# Mutating a minibinder against an archaeal methyltransferase H

The binder covers a surface made of loops near the target's N-terminus and neighbouring helices, with a mix of hydrophobic side chains, lysines and exposed backbone. The target is a putative ribosomal RNA large subunit methyltransferase H from Archaea, and the binder is an 80-residue minibinder.

Target sequence: MAIVTCCSIYVMGRVVVHLHGRAKDASFRASISDYANRLSTSGVTLVEHRNQTEPDVYLKEIADKNPDHNVILLEENGEQLDSLQYAEKLKQWSLDRCDTHLVVGPPGGFGPSSDPHTSISLGMITLPHELAAVVLLEQLYRAWTINKGLPYHRR

Starting binder: QDFLQIEDEDVIFQIAAEPVDKEKGIRLARMLDKKTGILYDLNVYLDDNGEIKARDIDDGTIYTFEELPEAVQEAIKLVQ

A model of the two together, with the target as the first chain:
Amino acid sequence: MAIVTCCSIYVMGRVVVHLHGRAKDASFRASISDYANRLSTSGVTLVEHRNQTEPDVYLKEIADKNPDHNVILLEENGEQLDSLQYAEKLKQWSLDRCDTHLVVGPPGGFGPSSDPHTSISLGMITLPHELAAVVLLEQLYRAWTINKGLPYHRR
Amino acid sequence: QDFLQIEDEDVIFQIAAEPVDKEKGIRLARMLDKKTGILYDLNVYLDDNGEIKARDIDDGTIYTFEELPEAVQEAIKLVQ
Repeated sequence: MAIVTCCSIYVMGRVVVHLHGRAKDASFRASISDYANRLSTSGVTLVEHRNQTEPDVYLKEIADKNPDHNVILLEENGEQLDSLQYAEKLKQWSLDRCDTHLVVGPPGGFGPSSDPHTSISLGMITLPHELAAVVLLEQLYRAWTINKGLPYHRR
Repeated sequence: QDFLQIEDEDVIFQIAAEPVDKEKGIRLARMLDKKTGILYDLNVYLDDNGEIKARDIDDGTIYTFEELPEAVQEAIKLVQ
């Protein structure tokens, strides 16, 4: 028996990846663009902020423009997720009423500005910010393929 | 963008309350098949004969209204 339990109005949840500046390394820039394009129909979008923006202004502006949305920082000490857990998160974010903002740190990191925000980790290693952007987008693409049943992900 | 959600034991379905393309009547929708865990991204529209269709944005598959789960059919009727 089918149960219809909810009929409500939602804003379709987007995932917005924020970068502090466009990647200077041509290979990272190409990879970022490639994964972002692959994700463009899934509700994942990329916002590249100006590289002159001060790190604390960068985070503050994202948070202030999106006060009722999920703002999640990429940090070494954040919640660690495996690829299946990224797929589950992406599914949850995609079905959420609110957008989710994944914020890649500027060069030198967030510093003390990070304290009120939830964070996730790309692993127990330190990554340059441009490579962290590549890895995040690859993980989101991998998560997307898992959620589509496509044969990209291997255990 | 505001959307209607309907859920039963087999699916979660979300459809935009307003068309993204008012001239063509195209609405964005998402459907989670709970059994498989697969999340579909769909354009829901009226074809040239006035019949409701859903096109999978990712692989282009076109579903007739009757092929869609009954809860999904209900949600589409509610936003039309």

All structures and binding outcomes here are computational estimates, and none has been measured. Each variant is made from, and compared with, the best design so far, called the template.

## 1. Q5H and R30F

Binder Q5 pairs its backbone with target S8 and rests on Y10. Binder R30 lies against target M12 and S94 and hydrogen-bonds to the backbone of G13, S42 and S94.

Think of this pair as a large downgrade to predicted binding; the starting design remains the template. The variant cannot be placed reliably on the target. Phenylalanine cannot supply arginine's side-chain hydrogen bonds, a plausible cause, although Q5H may contribute.

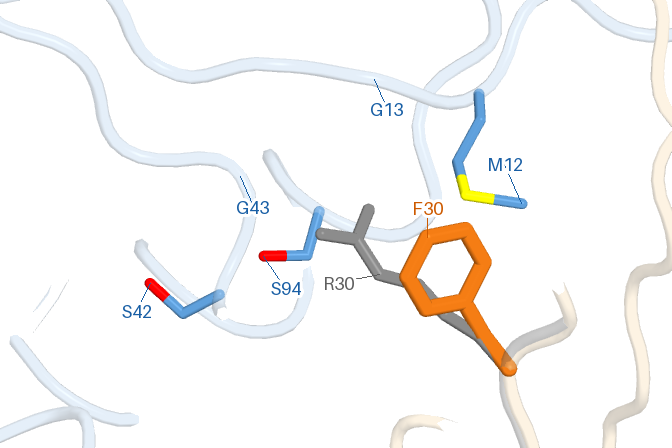
R30F laid onto the earlier pose near target M12, G13, S42 and S94, with the old side chain gray, the new one orange and target residues blue. Each close-up shows one of several predicted models, with close polar atoms joined by dashes; some don't hold up in repeat predictions, and the text doesn't count them.

## 2. Q1M and L32M

Binder Q1 shares a backbone hydrogen bond with target M12, while binder L32, in strand 3, sits against target K91 and L95.

The predicted result for binding is a loss relative to the template, which stays. Binder M32 keeps the same partners, but the new first residue only grazes target Y10, V11 and M12. The missing hydrogen bond or the more flexible side chain at 32 could be responsible.

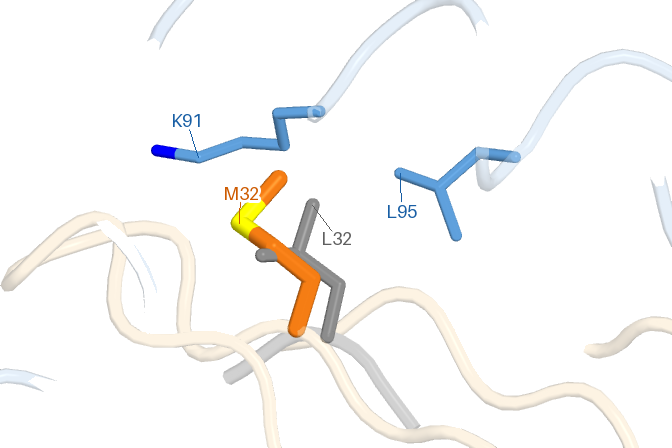
L32M beside target K91 and L95.

## 3. A29T and L39I

Binder A29 has no consistent target contact. The backbone of binder L39, in strand 4, hydrogen-bonds to target N147 and K148.

Predicted affinity decreases, and neither mutation is kept. Binder T29 brushes target M12, and binder I39 gains packing against target K91 and retains the N147 bond, but loses the one to K148. Contacts also rearrange along strand 1, and binder R30 releases target G13. Either β-branched replacement may alter how the sheet sits.

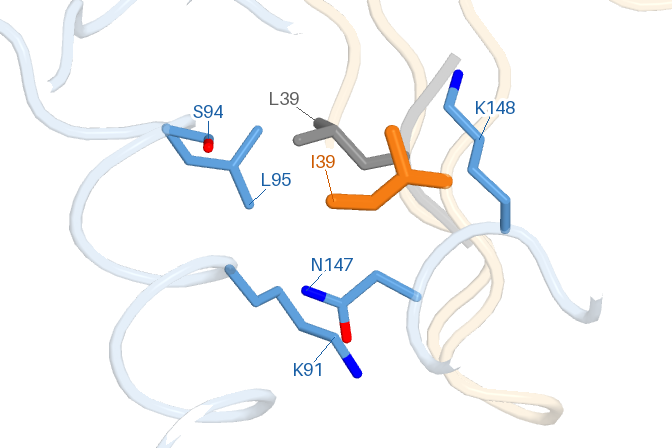
L39I among target K91, L95, N147 and K148.

## 4. A29K and Y40F

Binder A29 lacks a steady partner, and binder Y40 only skims target K148.

Think of these mutations as a severe downgrade to modelled binding; the template stands. No dependable bound arrangement emerges, and the sparse original contacts do not explain why. A long charged residue at 29 or the missing hydroxyl at 40 might disturb the binder itself.

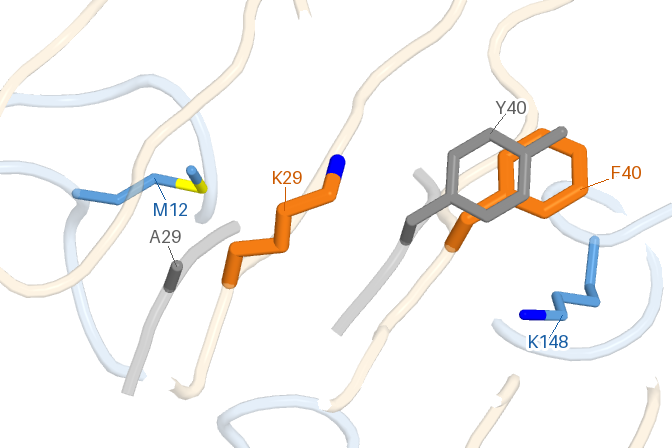
Y40F and A29K with target M12 and K148.

## 5. L28Q and N43L

Binder L28, in strand 3, leans on target M12. Binder N43, in strand 4, makes no lasting target contact.

For binding, the computed result is a gain, and this variant becomes the template. Binder Q28 still meets target M12, and binder L43 has no steady partner. Binder F3 gains target R97, while the binder's Q1 bond to target M12 and L4 contact with target C7 disappear. These changes neither clearly explain the gain nor single out one mutation.

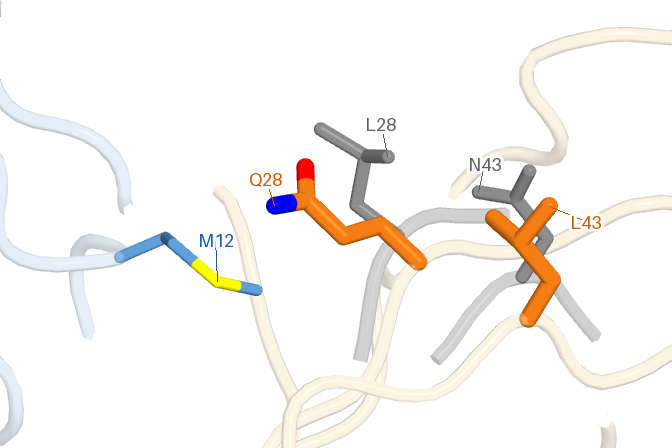
L28Q and N43L with target M12.

## 6. F3M and Q5R

Both positions lie in strand 1. In the current template, binder F3 contacts target V11, M12 and R97, and binder Q5 now only grazes target L95.

Predicted affinity increases, and both mutations are carried forward. Binder M3 keeps target M12 and R97, while binder R5 remains peripheral. Binder V20 now reaches target I9 and V11, and binder Q28 reaches target Y10, although binder R30 and D58 lose some packing. The benefit may come from the binder settling differently against this target segment.

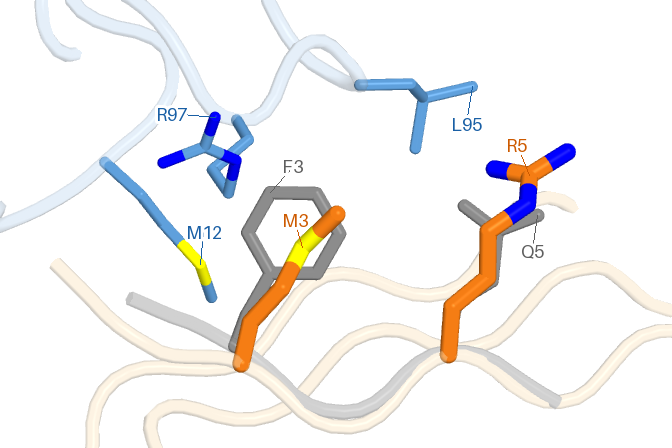
F3M and Q5R near target M12, L95 and R97, with the old binder laid onto the new pose.

## 7. A16R

Binder A16, in strand 2, is in light contact with target V11 and M12.

Think of A16R as a large downgrade to expected binding; it is dropped. Arginine makes no firmer contact than alanine, and the binder shifts, with its V20 leaving target I9 and V11 and its Q1 leaving V11. New packing elsewhere apparently fails to compensate. There is probably too little room for a long, charged side chain.

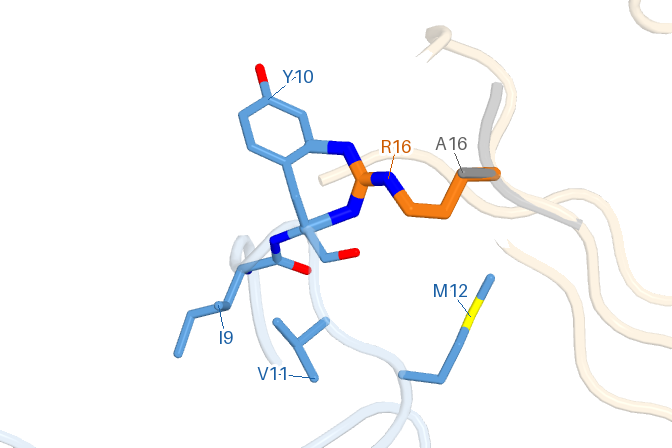
A16R near target I9, Y10, V11 and M12, with the old binder laid onto the new pose.

## 8. I12L and D41S

Binder I12 brushes target L95. Binder D41, in strand 4, rests against target Y10 and forms a salt bridge with target K148.

The modelled result is a loss of binding relative to the template, so both are discarded. Binder L12 fits more closely against target L95, but binder S41 has no salt bridge and little contact with target Y10. Removing the carboxylate is a likely cost, even though binder D56 picks up target K148; I12L cannot be excluded.

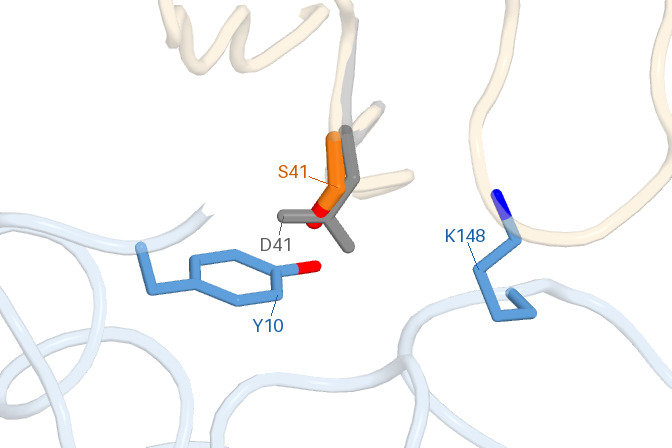
D41S beside target Y10 and K148.

## 9. D41E

This mutation lengthens the binder aspartate that meets target Y10 and K148 by one methylene, preserving its charge.

Computed affinity decreases sharply, and D41 stays. Binder E41 forms no salt bridge and only skims target Y10, S42, S94 and K148. Together with the serine variant, this suggests that the site needs a negative charge held at aspartate's particular reach.

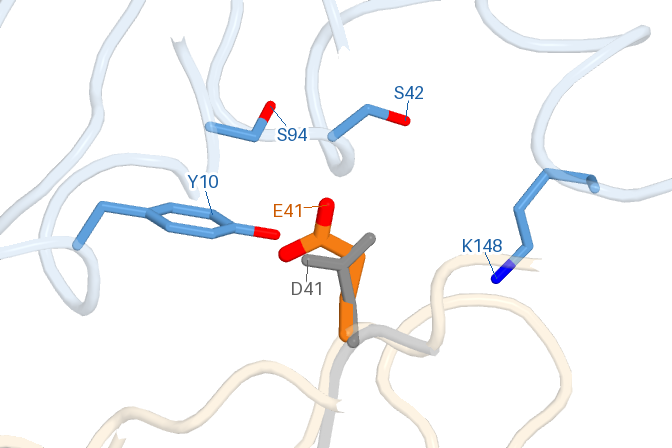
D41E among target Y10, S42, S94 and K148.

## 10. G37E

Binder G37, in strand 4, hydrogen-bonds through its backbone to target K91.

Think of G37E as roughly neutral for predicted binding; the template keeps glycine. Glutamate preserves the backbone bond and adds a salt bridge to the same lysine. The attraction may be offset by the cost of desolvating and ordering these flexible side chains.

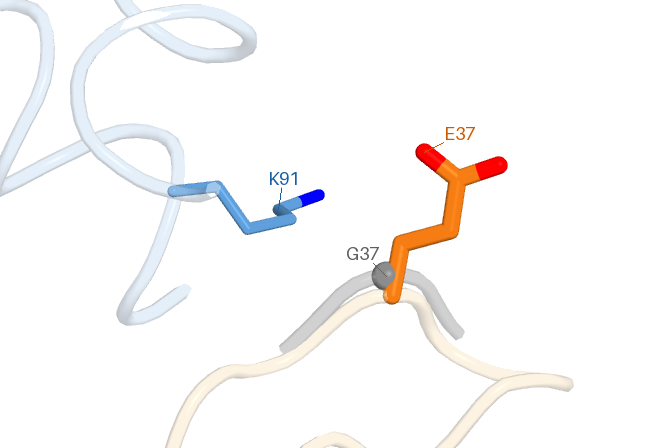
G37E beside target K91.

## 11. G37A and L39V

Binder G37 bonds to target K91. Binder L39 lies against target L95, with backbone hydrogen bonds to target N147 and K148.

The predicted result is a heavy loss of binding, leaving the template unchanged. No trustworthy model of the complex is obtained. Position 37 tolerates glutamate, so suspicion falls on valine, which is β-branched like the isoleucine in variant 3. Neither replacement of L39 is tested alone, however.

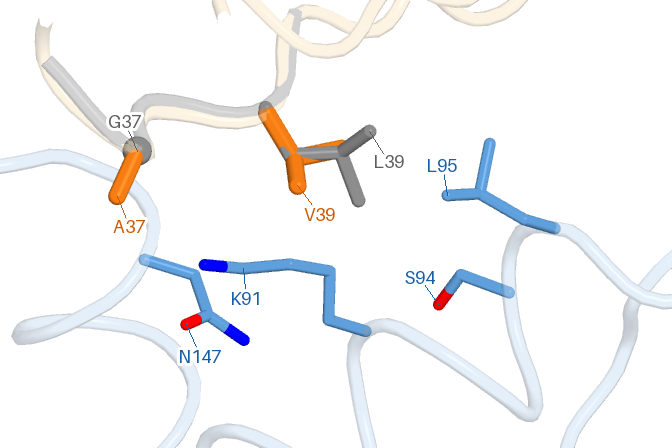
L39V and G37A laid onto the earlier pose near target K91, L95 and N147.

## 12. V20I and L43M

Binder V20, in a loop, contacts target I9 and V11. In this template, binder L43 also touches target I9.

Modelled affinity is approximately maintained, and the template is retained. Both new side chains meet target I9, although binder I20 lacks the contact with target V11. This patch seems to accept modest changes in hydrophobic shape.

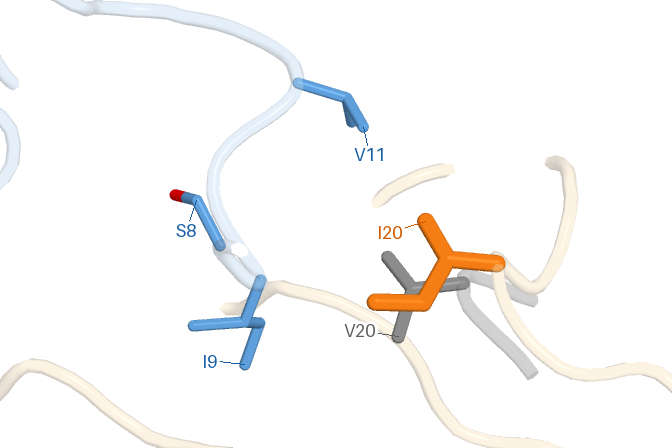
V20I beside target S8, I9 and V11.

## 13. R30E

Binder R30, in strand 3, now lies against target Y10 and S94 and hydrogen-bonds to the backbone of target M12, G13 and S94.

Think of R30E as a major downgrade to computed binding; arginine stays. The variant has no well-defined position on the target. Arginine donates hydrogen bonds to backbone carbonyls, whereas glutamate would probably face those oxygens with a negative charge and no donor.

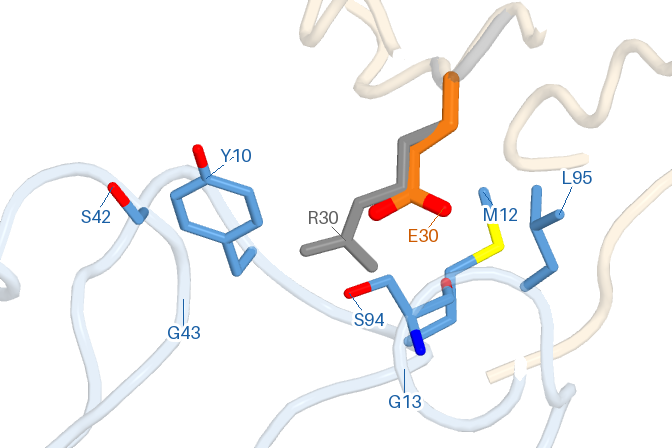
R30E laid onto the earlier pose among target Y10, M12, G13, S42 and S94.

## 14. A16I and R30L

Binder A16 lightly touches target V11 and M12, and binder R30 bonds to the target backbone at M12, G13 and S94.

For binding, the expected result is a large loss, and neither mutation is adopted. The bound geometry is too uncertain to assign contacts. Leucine cannot replace arginine's hydrogen bonds, and isoleucine may crowd position 16, so either or both could account for it.

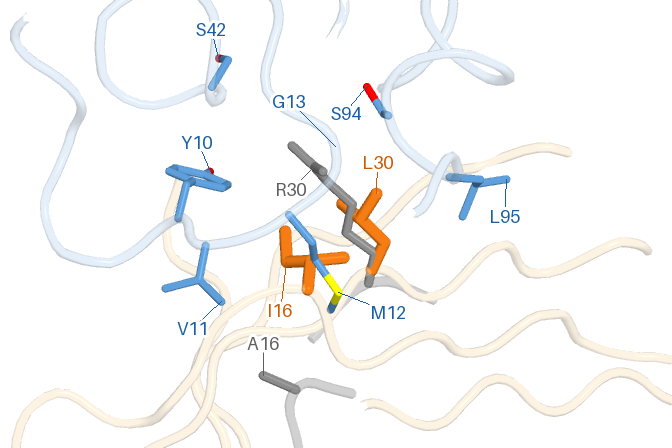
R30L and A16I laid onto the earlier pose near target V11, M12, G13 and S94.

## 15. Q14N

Binder Q14, in strand 2, rests on target L95 and hydrogen-bonds to its backbone.

Predicted affinity increases, and Q14N joins the template. Asparagine keeps the hydrogen bond without the packing, and elsewhere binder Y45 gains contact with target M1. The shorter amide may make the same bond with less flexibility to give up, or let the binder sit more comfortably.

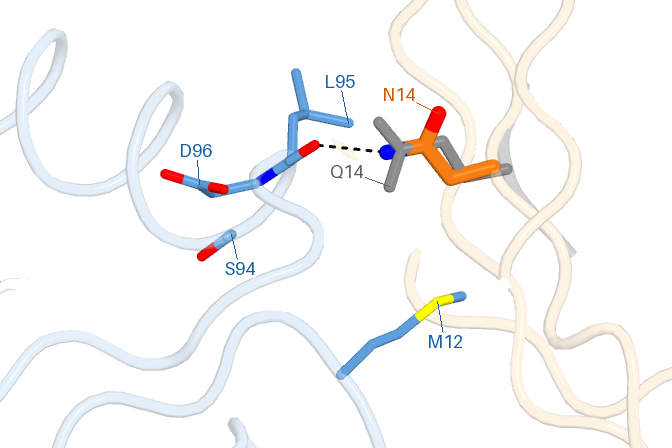
Q14N near target M12, S94, L95 and D96.

## 16. R30H

In the new template, binder R30 contacts target Y10 and S94 and bonds to the backbone of target M12, G13, S42 and S94.

Think of R30H as a downgrade to modelled binding; it is not kept. Histidine retains packing and a hydrogen bond with target S94 alone. It can act as a donor, but appears too short to span the surrounding backbone groups.

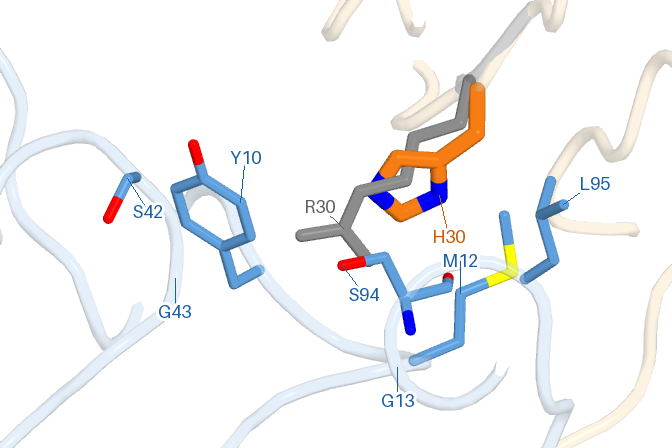
R30H among target Y10, M12, G13, S42 and S94.

## 17. R30K and I38L

Binder R30 holds the backbone network just described, and binder I38, in strand 4, sits against target K148.

The computed result is weaker binding than the template, which stands. Binder L38 still meets target K148, while binder K30 touches target S94 with none of arginine's hydrogen bonds. Positive charge alone seems a poor substitute for the broad guanidinium group, though I38L may share the cost.

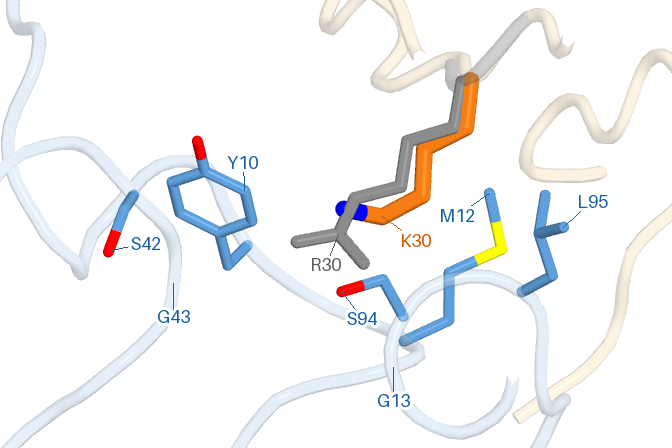
R30K among target Y10, M12, G13, S42 and S94.

## 18. A29S

Binder A29, in strand 3, now makes glancing contact with target M12.

Expected affinity is essentially maintained, and the template keeps alanine. Serine touches the same residue just as lightly, suggesting that a small hydroxyl fits but adds nothing useful.

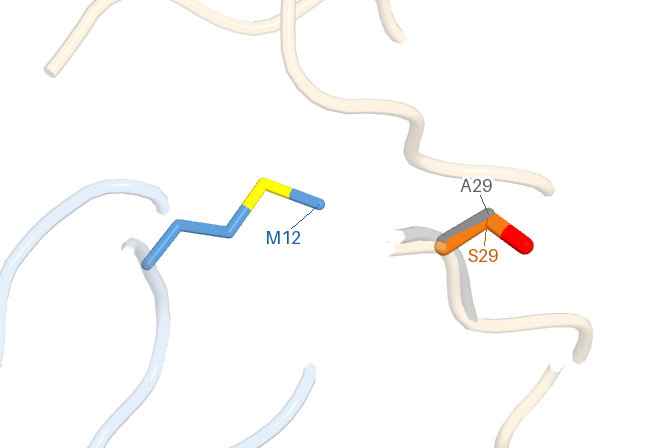
A29S beside target M12.

## The best design

The best design is variant 15: QDMLRIEDEDVIFNIAAEPVDKEKGIRQARMLDKKTGILYDLLVYLDDNGEIKARDIDDGTIYTFEELPEAVQEAIKLVQ

It carries F3M, Q5R, Q14N, L28Q and N43L. Its interface is modelled with confidence, and its predicted binding is far better than that of the starting design.

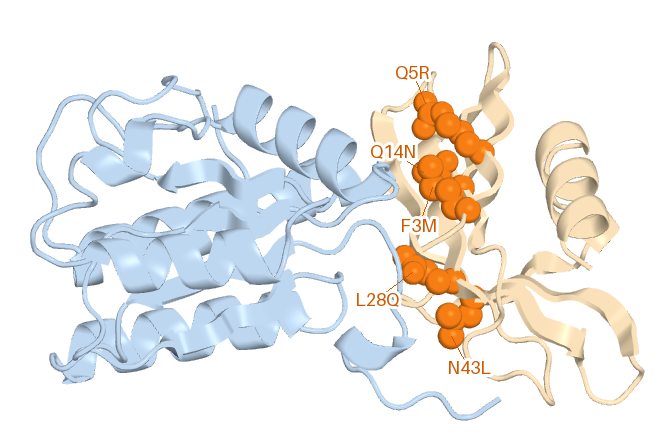
The whole final complex, with the target pale blue, the binder pale orange and side chains that differ from the start as orange spheres.

## What this target wants

The predictions most clearly favor arginine at binder position 30, bonding to the backbone of target M12, G13, S42 and S94. They also favor short polar side chains at two sites: aspartate at 41 for target K148, and asparagine at 14 for the backbone of target L95.

Around these, binder L32 and L39 cover target L95, the L39 backbone bonds to target N147 and K148, and binder I38 and D58 also engage K148. Binder Q28 bonds to the backbone of target V11 and M12 in the best design, binder M3 meets target M12 and R97, and binder L43 meets target M1 and I9. Q28, M3, L43 and R5 all arrive in double mutations, so their individual value is uncertain.

The predictions argue against replacing binder R30, lengthening D41 or placing a bulky residue like arginine at 16. On the weaker evidence of paired mutations, they also disfavor removing the charge at 41, β-branching at 39 and residues larger than serine at 29.